# A nanobody against an EthD domain-containing protein from Verruconis gallopava

Target sequence: MTVTVTVLYPPGKFDLDYYLNKHIPLVAKVWGPKGMKDWRVVKNGPGPDGADAPYQIACVITFDSAESLQAALTDPGSKEVFEDPKNYTDEVSRKAIFLAGETVASG

Starting nanobody: QVQLQESGGGLVQPGGSLRLSCAASGDTSNILLMGWYRQSPGKQRELVATILINGFITHVYSVKGRFTISRENAKNAWYLQMNSLKPEDTGVYYCHARPAFEEASWGQGTQVTVSS

Predicted structure:
């Protein structure tokens, strides 16, 4: 059963070009061999009331299994992945929310 | 920064049981994975069991069915119940936490000796 990691970044300074052109390739290099299947990055716009989205950027990453995610999170190369956010976001945005779940359906 | 403290190690006869405890303190938010590693004499540290943030559990094959990892979120603690212990299980057991955006944290280790 596939599992997902969803990363939600709150409002703040966020270098999207670095994220897409440097960070995501780094993640794919380190976690691709560990069963990462795909990723999707979403940039959220304002809500219907015109207020900023509570999370400006979302990234959804799919892994083959819980074992694959475990292998990725315990890989020594993941240190570089988790240290890289200082290069694309500020301290406030580094308080991103991580969620792990199962894909229960898709269309 | 997360600080980890193990307890529960000791000397036990083959076939016996031990329960290891890990207490976490400091900034325990955003811990993505909690676990136990062990290091036998002359060998590298190896993964024993983990719990992912969403509750998924994974064990190394050699301990599957004998060891059970569990967590107690209200106490920021996780445990390793070790049953049917063998001399090969002898080593230093380390609790481990992998938070987001920080270095992984390790306890100082607790000795488990299975006598024979």
């Amino acid at each position: 059963m596939t599992v997902t990691v969803t990363v939600l970044y709150p409002p703040g300074k966020f270098d999207l070009d670095y994220y897409l052109n440097k960070h995501i390739p780094l993640v794919a290099k380190v976690w691709g061999p560990k069963g990462m299947k795909d990723w999707r990055v979403v940039k959220n716009g304002p809500g219907p009331d015109g207020a900023d989205a509570p999370y400006q950027i979302a990234c959804v990453i799919t892994f083959d299994s819980a074992e694959s995610l475990q292998a990725a999170l315990t890989d020594p190369g993941s240190k570089e992945v988790f240290e890289d956010p200082k290069n694309y976001t500020d301290e406030v945005s580094r308080k991103a929310i991580f969620l792990a779940g199962e894909t229960v359906a898709s269309g | 920064q997360v600080q980890l403290q193990e307890s529960g190690g000791g000397l036990v006869q083959p076939g016996g049981s031990l329960r290891l405890s890990c207490a976490a303190s400091g900034d325990t938010s955003n811990i993505l994975l909690m676990g136990w590693y062990r290091q036998s004499p002359g060998k590298q540290r190896e993964l024993v069991a983990t719990i992912l943030i969403n509750g998924f559990i994974t064990h190394v094959y050699s301990v599957k069915g004998r060891f059970t990892i569990s967590r107690e979120n209200a106490k920021n603690a996780w445990y390793l119940q070790m049953n049917s212990l063998k001399p090969e299980d002898t080593g230093v057991y380390y609790c481990h936490a992998r938070p987001a955006f920080e270095e992984a944290s390790w306890g100082q280790g607790t000795q488990v000796t299975v006598s024979s």

The site spans a helical stretch of the target, Ala66 to Pro85, and nearby strand and loop residues, including Ala96, Phe98 and Ala100. Every structure and binding outcome here is computed, not measured.

Numbering is sequential along each chain, without antibody-specific conventions. Mutations are always in the nanobody, and the residues they contact are the target's. Each candidate is built on the parent, the best design so far.

## The helical face and neighbouring strands

The first candidate takes Leu33 to Tyr, Leu52 to Phe, Ile53 to Val and Ala100 to Tyr. Both leucines touch target Gln70, Ile53 grazes the strands, and Ala100 meets target Phe82 and Phe98. The predicted call is much reduced binding. Tyr100 hydrogen-bonds to target Tyr9, but the pose shifts and positions 33 and 52 lose Gln70. Three new rings may be too bulky.

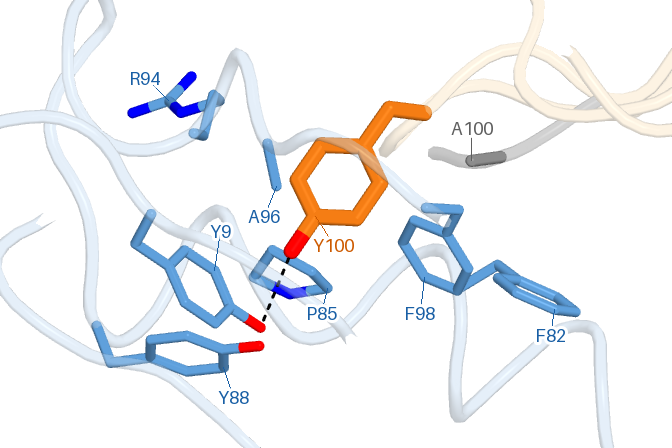
Ala100 to Tyr near target Tyr9, Phe82 and Phe98, with the old side chain gray, the new one orange and target residues blue. Each close-up shows one of several predicted models, with close polar atoms joined by dashes; the discussion ignores those that don't recur across predictions.

Next come Leu52 to Phe, Ala100 to Leu and CDR3 Phe101 to Ile, where Phe101 covers target Pro85, Arg94, Ala96 and Phe98: a far worse predicted binder. No reliable pose emerges, though enlarging positions 52 and 100 is again suspect.

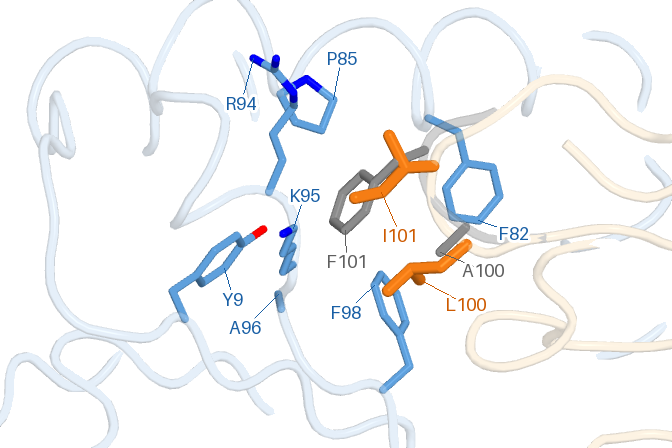
Phe101 to Ile and Ala100 to Leu, laid onto the parent's pose, near target Phe82, Pro85 and Phe98.

Thr58 rests on target Gln70, while Pro99 has no stable partner. Following Thr58 to Ser and Pro99 to Val, predicted binding is about as strong as before. Ser58 only brushes Gln70 and Val99 grazes Phe82, suggesting modest roles. The parent stays.

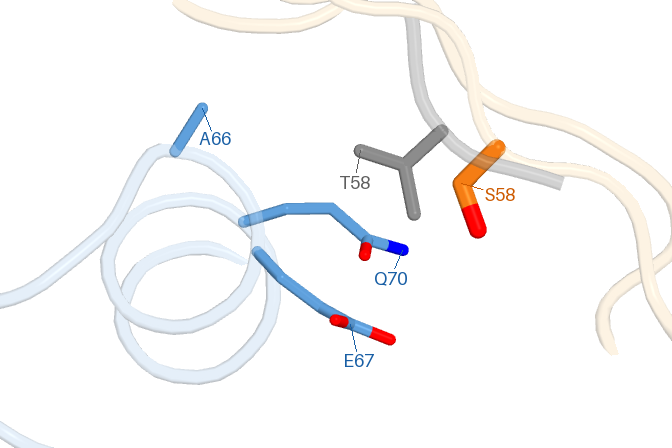
Thr58 to Ser beside target Ala66, Glu67 and Gln70.

The set Leu33 to Ser, Asn54 to Tyr, Arg98 to Tyr and Phe101 to Trp alters residues touching target Leu73, Ala100, Phe82 and Pro85, respectively. It is predicted to underperform the parent badly. Without a trustworthy pose, the cause is unresolved.

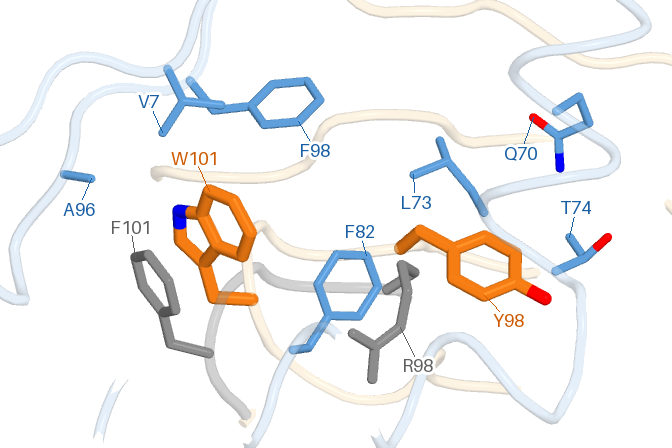
Phe101 to Trp and Arg98 to Tyr, with target Leu73, Phe82 and Phe98.

Here is the Phe56 to Trp, Phe101 to Asn variant, replacing rings that lie on target Val3 and Ala66, and around Pro85: it is expected to bind about the same and is set aside. Trp56 adds Gly101. Asn101 loses Ala96 and Phe98 but hydrogen-bonds to the Arg94 backbone, which may compensate.

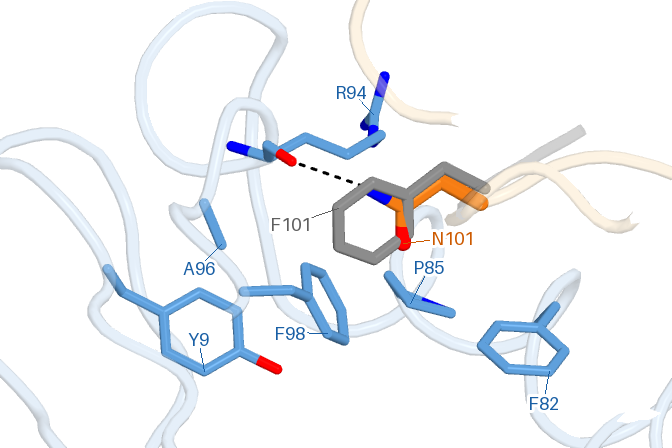
Phe101 to Asn near target Pro85, Arg94 and Phe98.

## Around target Leu69, Gln70 and Phe82

Leu52 to Ile is paired with Glu102 to Ser. Leu52 touches target Ala66, Leu69 and Gln70, and Glu102 has no consistent contact. The prediction is enhanced binding, and this becomes the parent. Ile52 trades Ala66 for Leu73, while Ser102 grazes Phe82. A better hydrophobic fit or the removal of a charge near target Glu83 could be responsible.

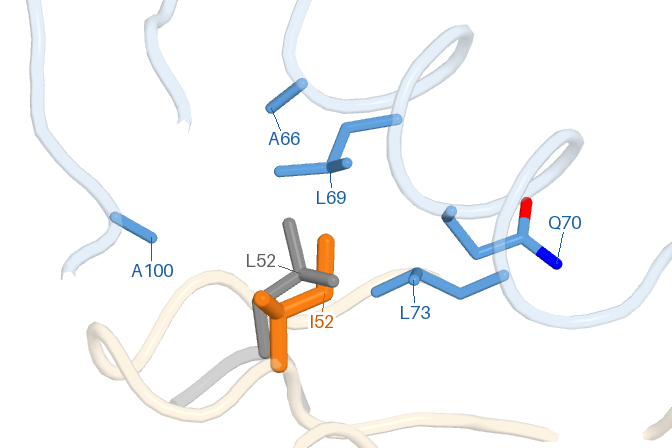
Leu52 to Ile among target Ala66, Leu69, Gln70 and Leu73.

Leu33 to Tyr, Arg98 to Thr, Phe101 to Trp and Glu103 to Ser replace residues that contact target Leu73, Phe82 and Pro85 and form a salt bridge with Lys79: a much worse binder, by prediction. No pose is dependable, so the loss cannot be traced to one mutation.

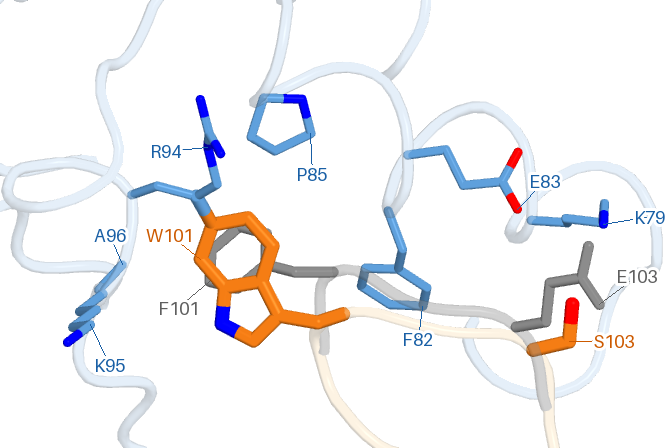
Phe101 to Trp and Glu103 to Ser, with target Lys79, Glu83 and Pro85.

In CDR2, Thr50 sits against target Gln70 and Phe56 against Ala66. After Thr50 to Leu and Phe56 to Leu, the nanobody is modelled to bind far more weakly. Leu50 keeps Gln70 and Leu56 moves to target Ala100, but binder Leu32 loses Leu73 and Leu33 loses Gln70. The changes seem to unsettle CDR1.

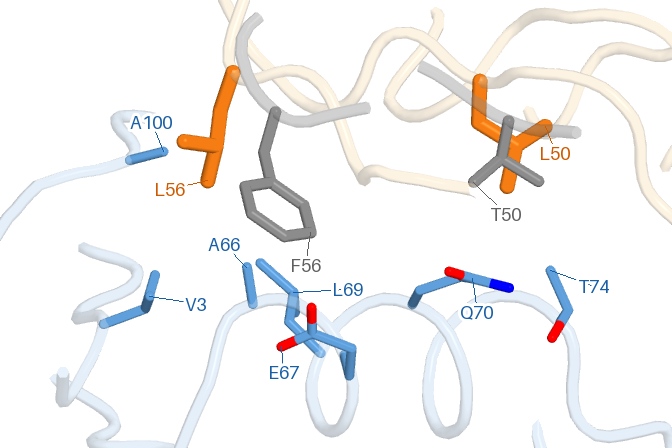
Phe56 to Leu and Thr50 to Leu near target Ala66, Gln70 and Ala100.

The next set is Ile53 to Phe, Ile57 to Thr and Thr58 to Lys. Ile53 skims target Phe98 and Ala100, Ile57 makes no lasting contact, and Thr58 touches Gln70. It outperforms the parent in prediction and replaces it. Phe53 spreads over target Val5, Phe98, Leu99 and Ala100, and Lys58 forms a salt bridge with Glu67. Added nonpolar burial and charge pairing may both help.

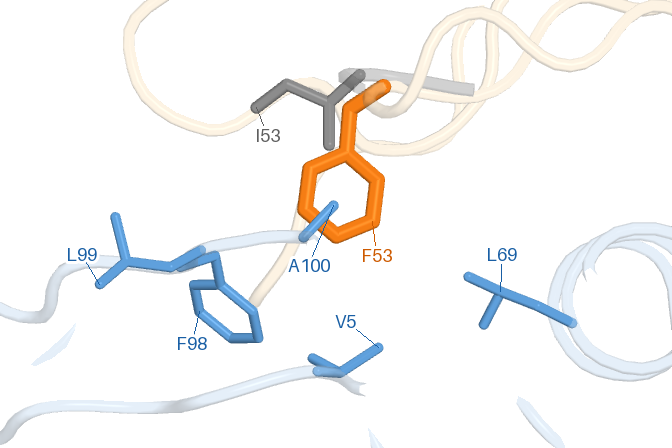
Ile53 to Phe against target Val5, Phe98, Leu99 and Ala100.

Consider Arg98 to Tyr with Phe101 to Leu, where Arg98 lies on target Phe82 and Phe101 on Pro85, Ala96 and Phe98: the variant is expected to bind much worse. Tyr98 moves to Thr74, Leu101 loses steady contact, and binder Ala100 leaves both target phenylalanines. CDR3 appears to lose its seat.

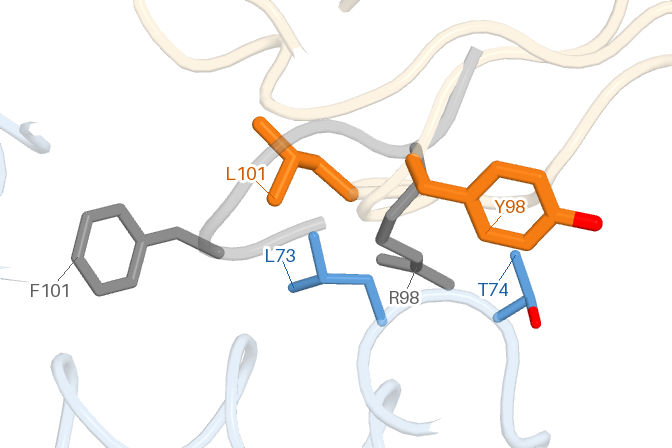
Phe101 to Leu and Arg98 to Tyr, with the old binder laid onto the new pose, and target Leu73 and Thr74.

## The Ala96 loop and the Ala66 end of the helix

This candidate carries Asn30 to His and Asn54 to Ile. Asn30 in CDR1 hydrogen-bonds to the target Ala96 backbone, and Asn54 touches target Ala100. Predicted binding is essentially unchanged, so the parent stays. His30 preserves the bond and Ile54 adds Val3 and Ala66, but binder Phe53 loses Phe98 and Leu99, perhaps cancelling the gain.

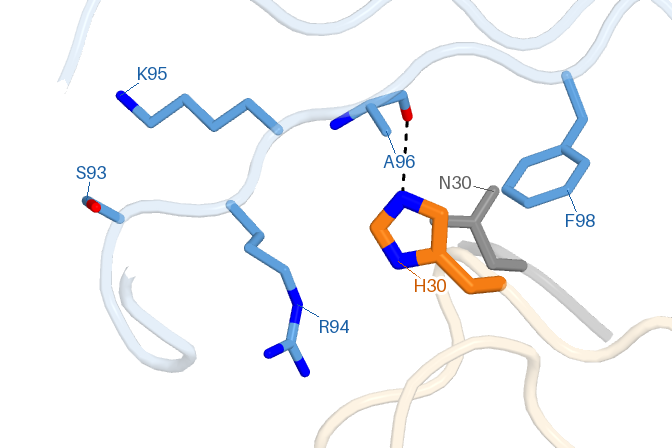
Asn30 to His beside target Lys95, Ala96 and Phe98.

Thr50 now hydrogen-bonds to target Gln70, and Phe56 covers Ala66, Glu67 and Gln70. Thr50 to Ile with Phe56 to Pro: a far poorer predicted binder. The pose shifts, Ile50 cannot supply the hydroxyl bond, and Pro56 disengages. Proline may also distort CDR2.

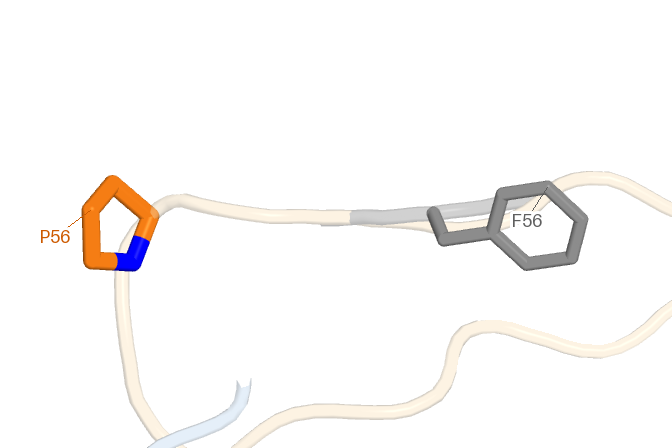
Phe56 to Pro, with the old binder laid onto the new pose and no target residue close enough to draw.

Ile52 rests on target Leu69 and Leu73, Phe53 on the strands, and Phe101 around Pro85. Following Ile52 to Glu, Phe53 to Leu and Phe101 to Ile, predicted binding is much weaker. No credible pose results, but placing a carboxylate between leucines is plausibly costly.

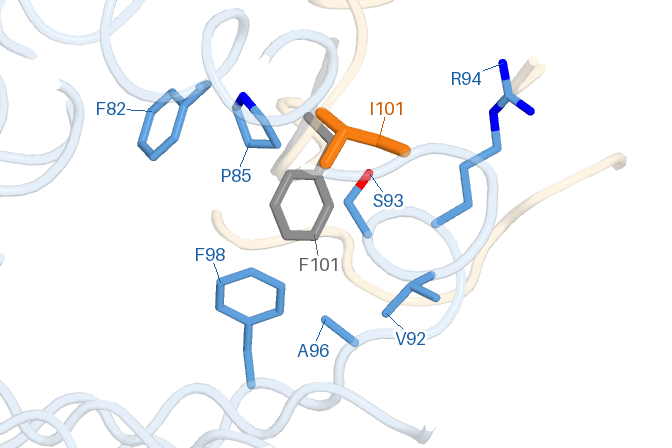
Phe101 to Ile, with target Phe82, Pro85 and Phe98.

The set Phe53 to Ile, Lys58 to Thr and Arg98 to Gln changes residues engaging the target's strands, Glu67 and Phe82. It is computed to fall far below the parent. Ile53 retains only target Ala100, the Glu67 salt bridge disappears, and binder Thr50 loses its hydrogen bond. Gln98 still touches Phe82, so the CDR2 losses may matter, though nothing isolates them.

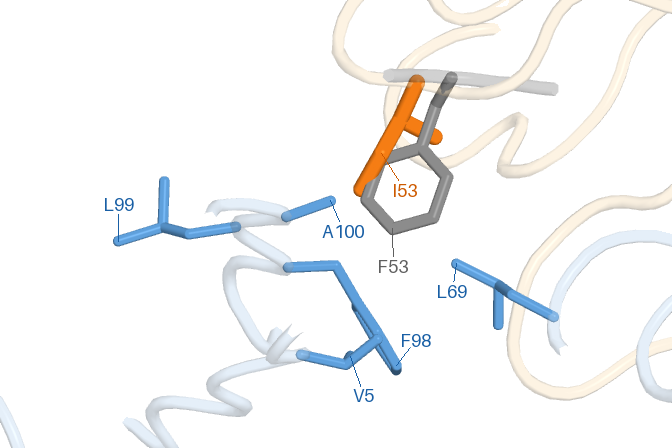
Phe53 to Ile near target Val5, Phe98 and Ala100.

## Gln70 and the CDR3 edge

Here Asn30 to His and Asn54 to Ile return, alongside Phe56 to Asn and Ala104 to Asp. Asn30 bonds to target Ala96, Asn54 touches Ala100, Phe56 lies along the helix, and Ala104 has no steady partner. The variant is expected to bind better and becomes the parent.

Asn56 hydrogen-bonds to target Gln70 through side chain and backbone, Ile54 meets Ala66 and Leu69, and binder Arg98 bonds to the Leu73 backbone. The returning pair was neutral alone and Asp104 stays out of contact, so Asn56 is the likeliest contributor, possibly together with Ile54.

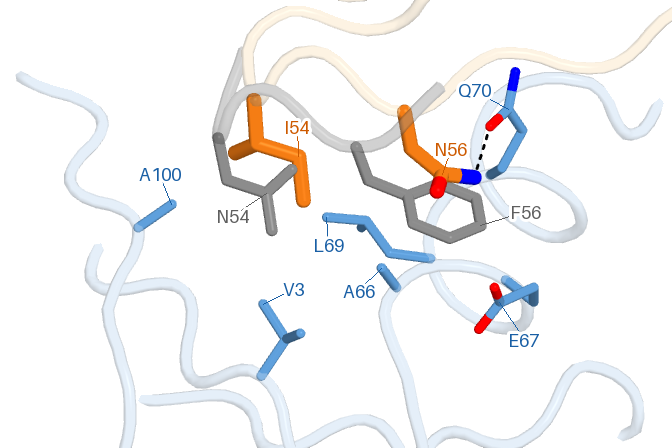
Phe56 to Asn and Asn54 to Ile beside target Ala66, Leu69 and Gln70.

Next are Ile52 to Tyr, Thr57 to Ala and Ala100 to Leu. Ile52 contacts target Leu69, Gln70 and Leu73, Thr57 brushes Gln70, and Ala100 touches Phe98. The predicted call is sharply reduced binding. The pose is uncertain, but the result fits the earlier suspicion of crowding at positions 52 and 100.

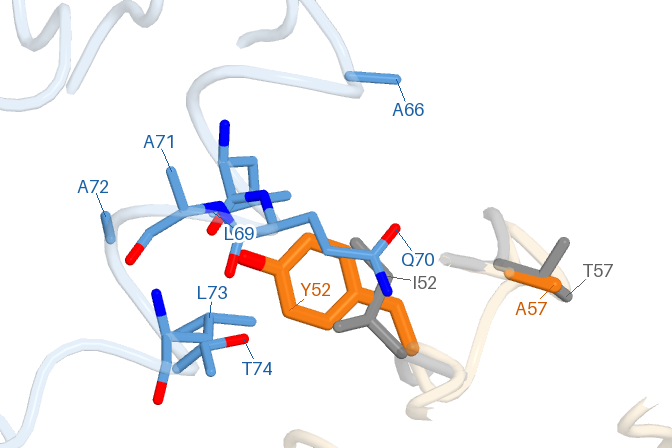
Ile52 to Tyr and Thr57 to Ala, laid onto the parent's pose, near target Leu69, Gln70 and Leu73.

Thr57 and Lys58 only graze target Gln70 in this parent, while Phe101 spans Pro85, Arg94, Ala96 and Phe98. Thr57 to Pro, Lys58 to Gln and Phe101 to Trp: a worse predicted binder. Trp101 reaches Lys95 but loses Ala96, Phe98 and a backbone hydrogen bond to Phe82, suggesting the larger ring fits poorly. Binder Ile54 also loses Ala66.

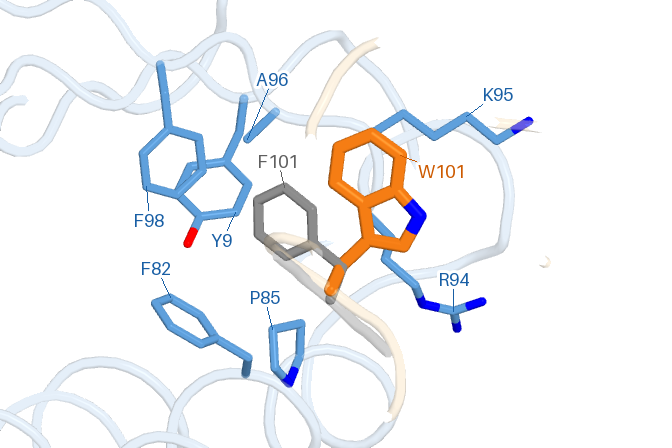
Phe101 to Trp near target Pro85, Arg94, Lys95 and Phe98.

## What this target wants

The best design carries Asn30 to His, Leu52 to Ile, Ile53 to Phe, Asn54 to Ile, Phe56 to Asn, Ile57 to Thr, Thr58 to Lys, Glu102 to Ser and Ala104 to Asp. It is predicted to bind far better than the start, with a confidently modelled interface.

Final nanobody: QVQLQESGGGLVQPGGSLRLSCAASGDTSHILLMGWYRQSPGKQRELVATIIFIGNTKHVYSVKGRFTISRENAKNAWYLQMNSLKPEDTGVYYCHARPAFSEDSWGQGTQVTVSS

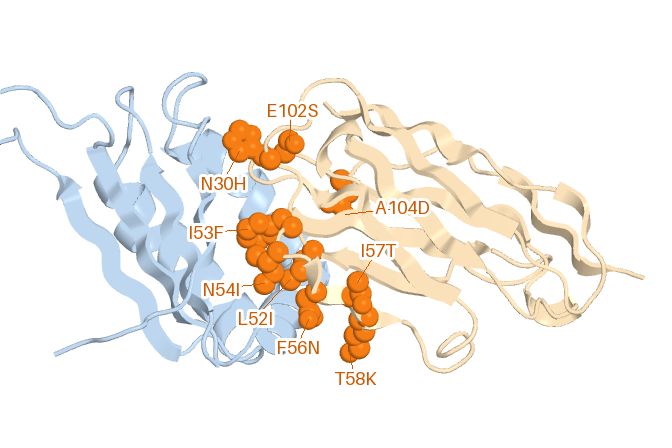
The final complex, with the target pale blue, the binder pale orange and side chains that differ from the start as orange spheres.

The predictions favor hydrophobic side chains over target Leu69, Leu73, Phe82 and Phe98, supplied by binder Leu32, Leu33, Ile52, Phe53, Ile54, a small Ala100 and Phe101. Around these they favor compact polar residues: Thr50 and Asn56 for target Gln70, and His or Asn at position 30 for the Ala96 backbone. Binder Arg98 lies on Phe82 and bonds to the backbone from Leu73 to Asp75. Salt bridges seem less central, since neither the Glu67 nor the Lys79 pairing persists in the final model.

The predictions disfavor rings or negative charge at binder position 52, added bulk at 100, nonpolar replacements at 50, and replacing Leu33 or Arg98. At 101, Asn is tolerated alongside Trp56, whereas every candidate with Ile, Leu or Trp there fares worse. All these mutations come in combinations, so each single-position preference remains an inference.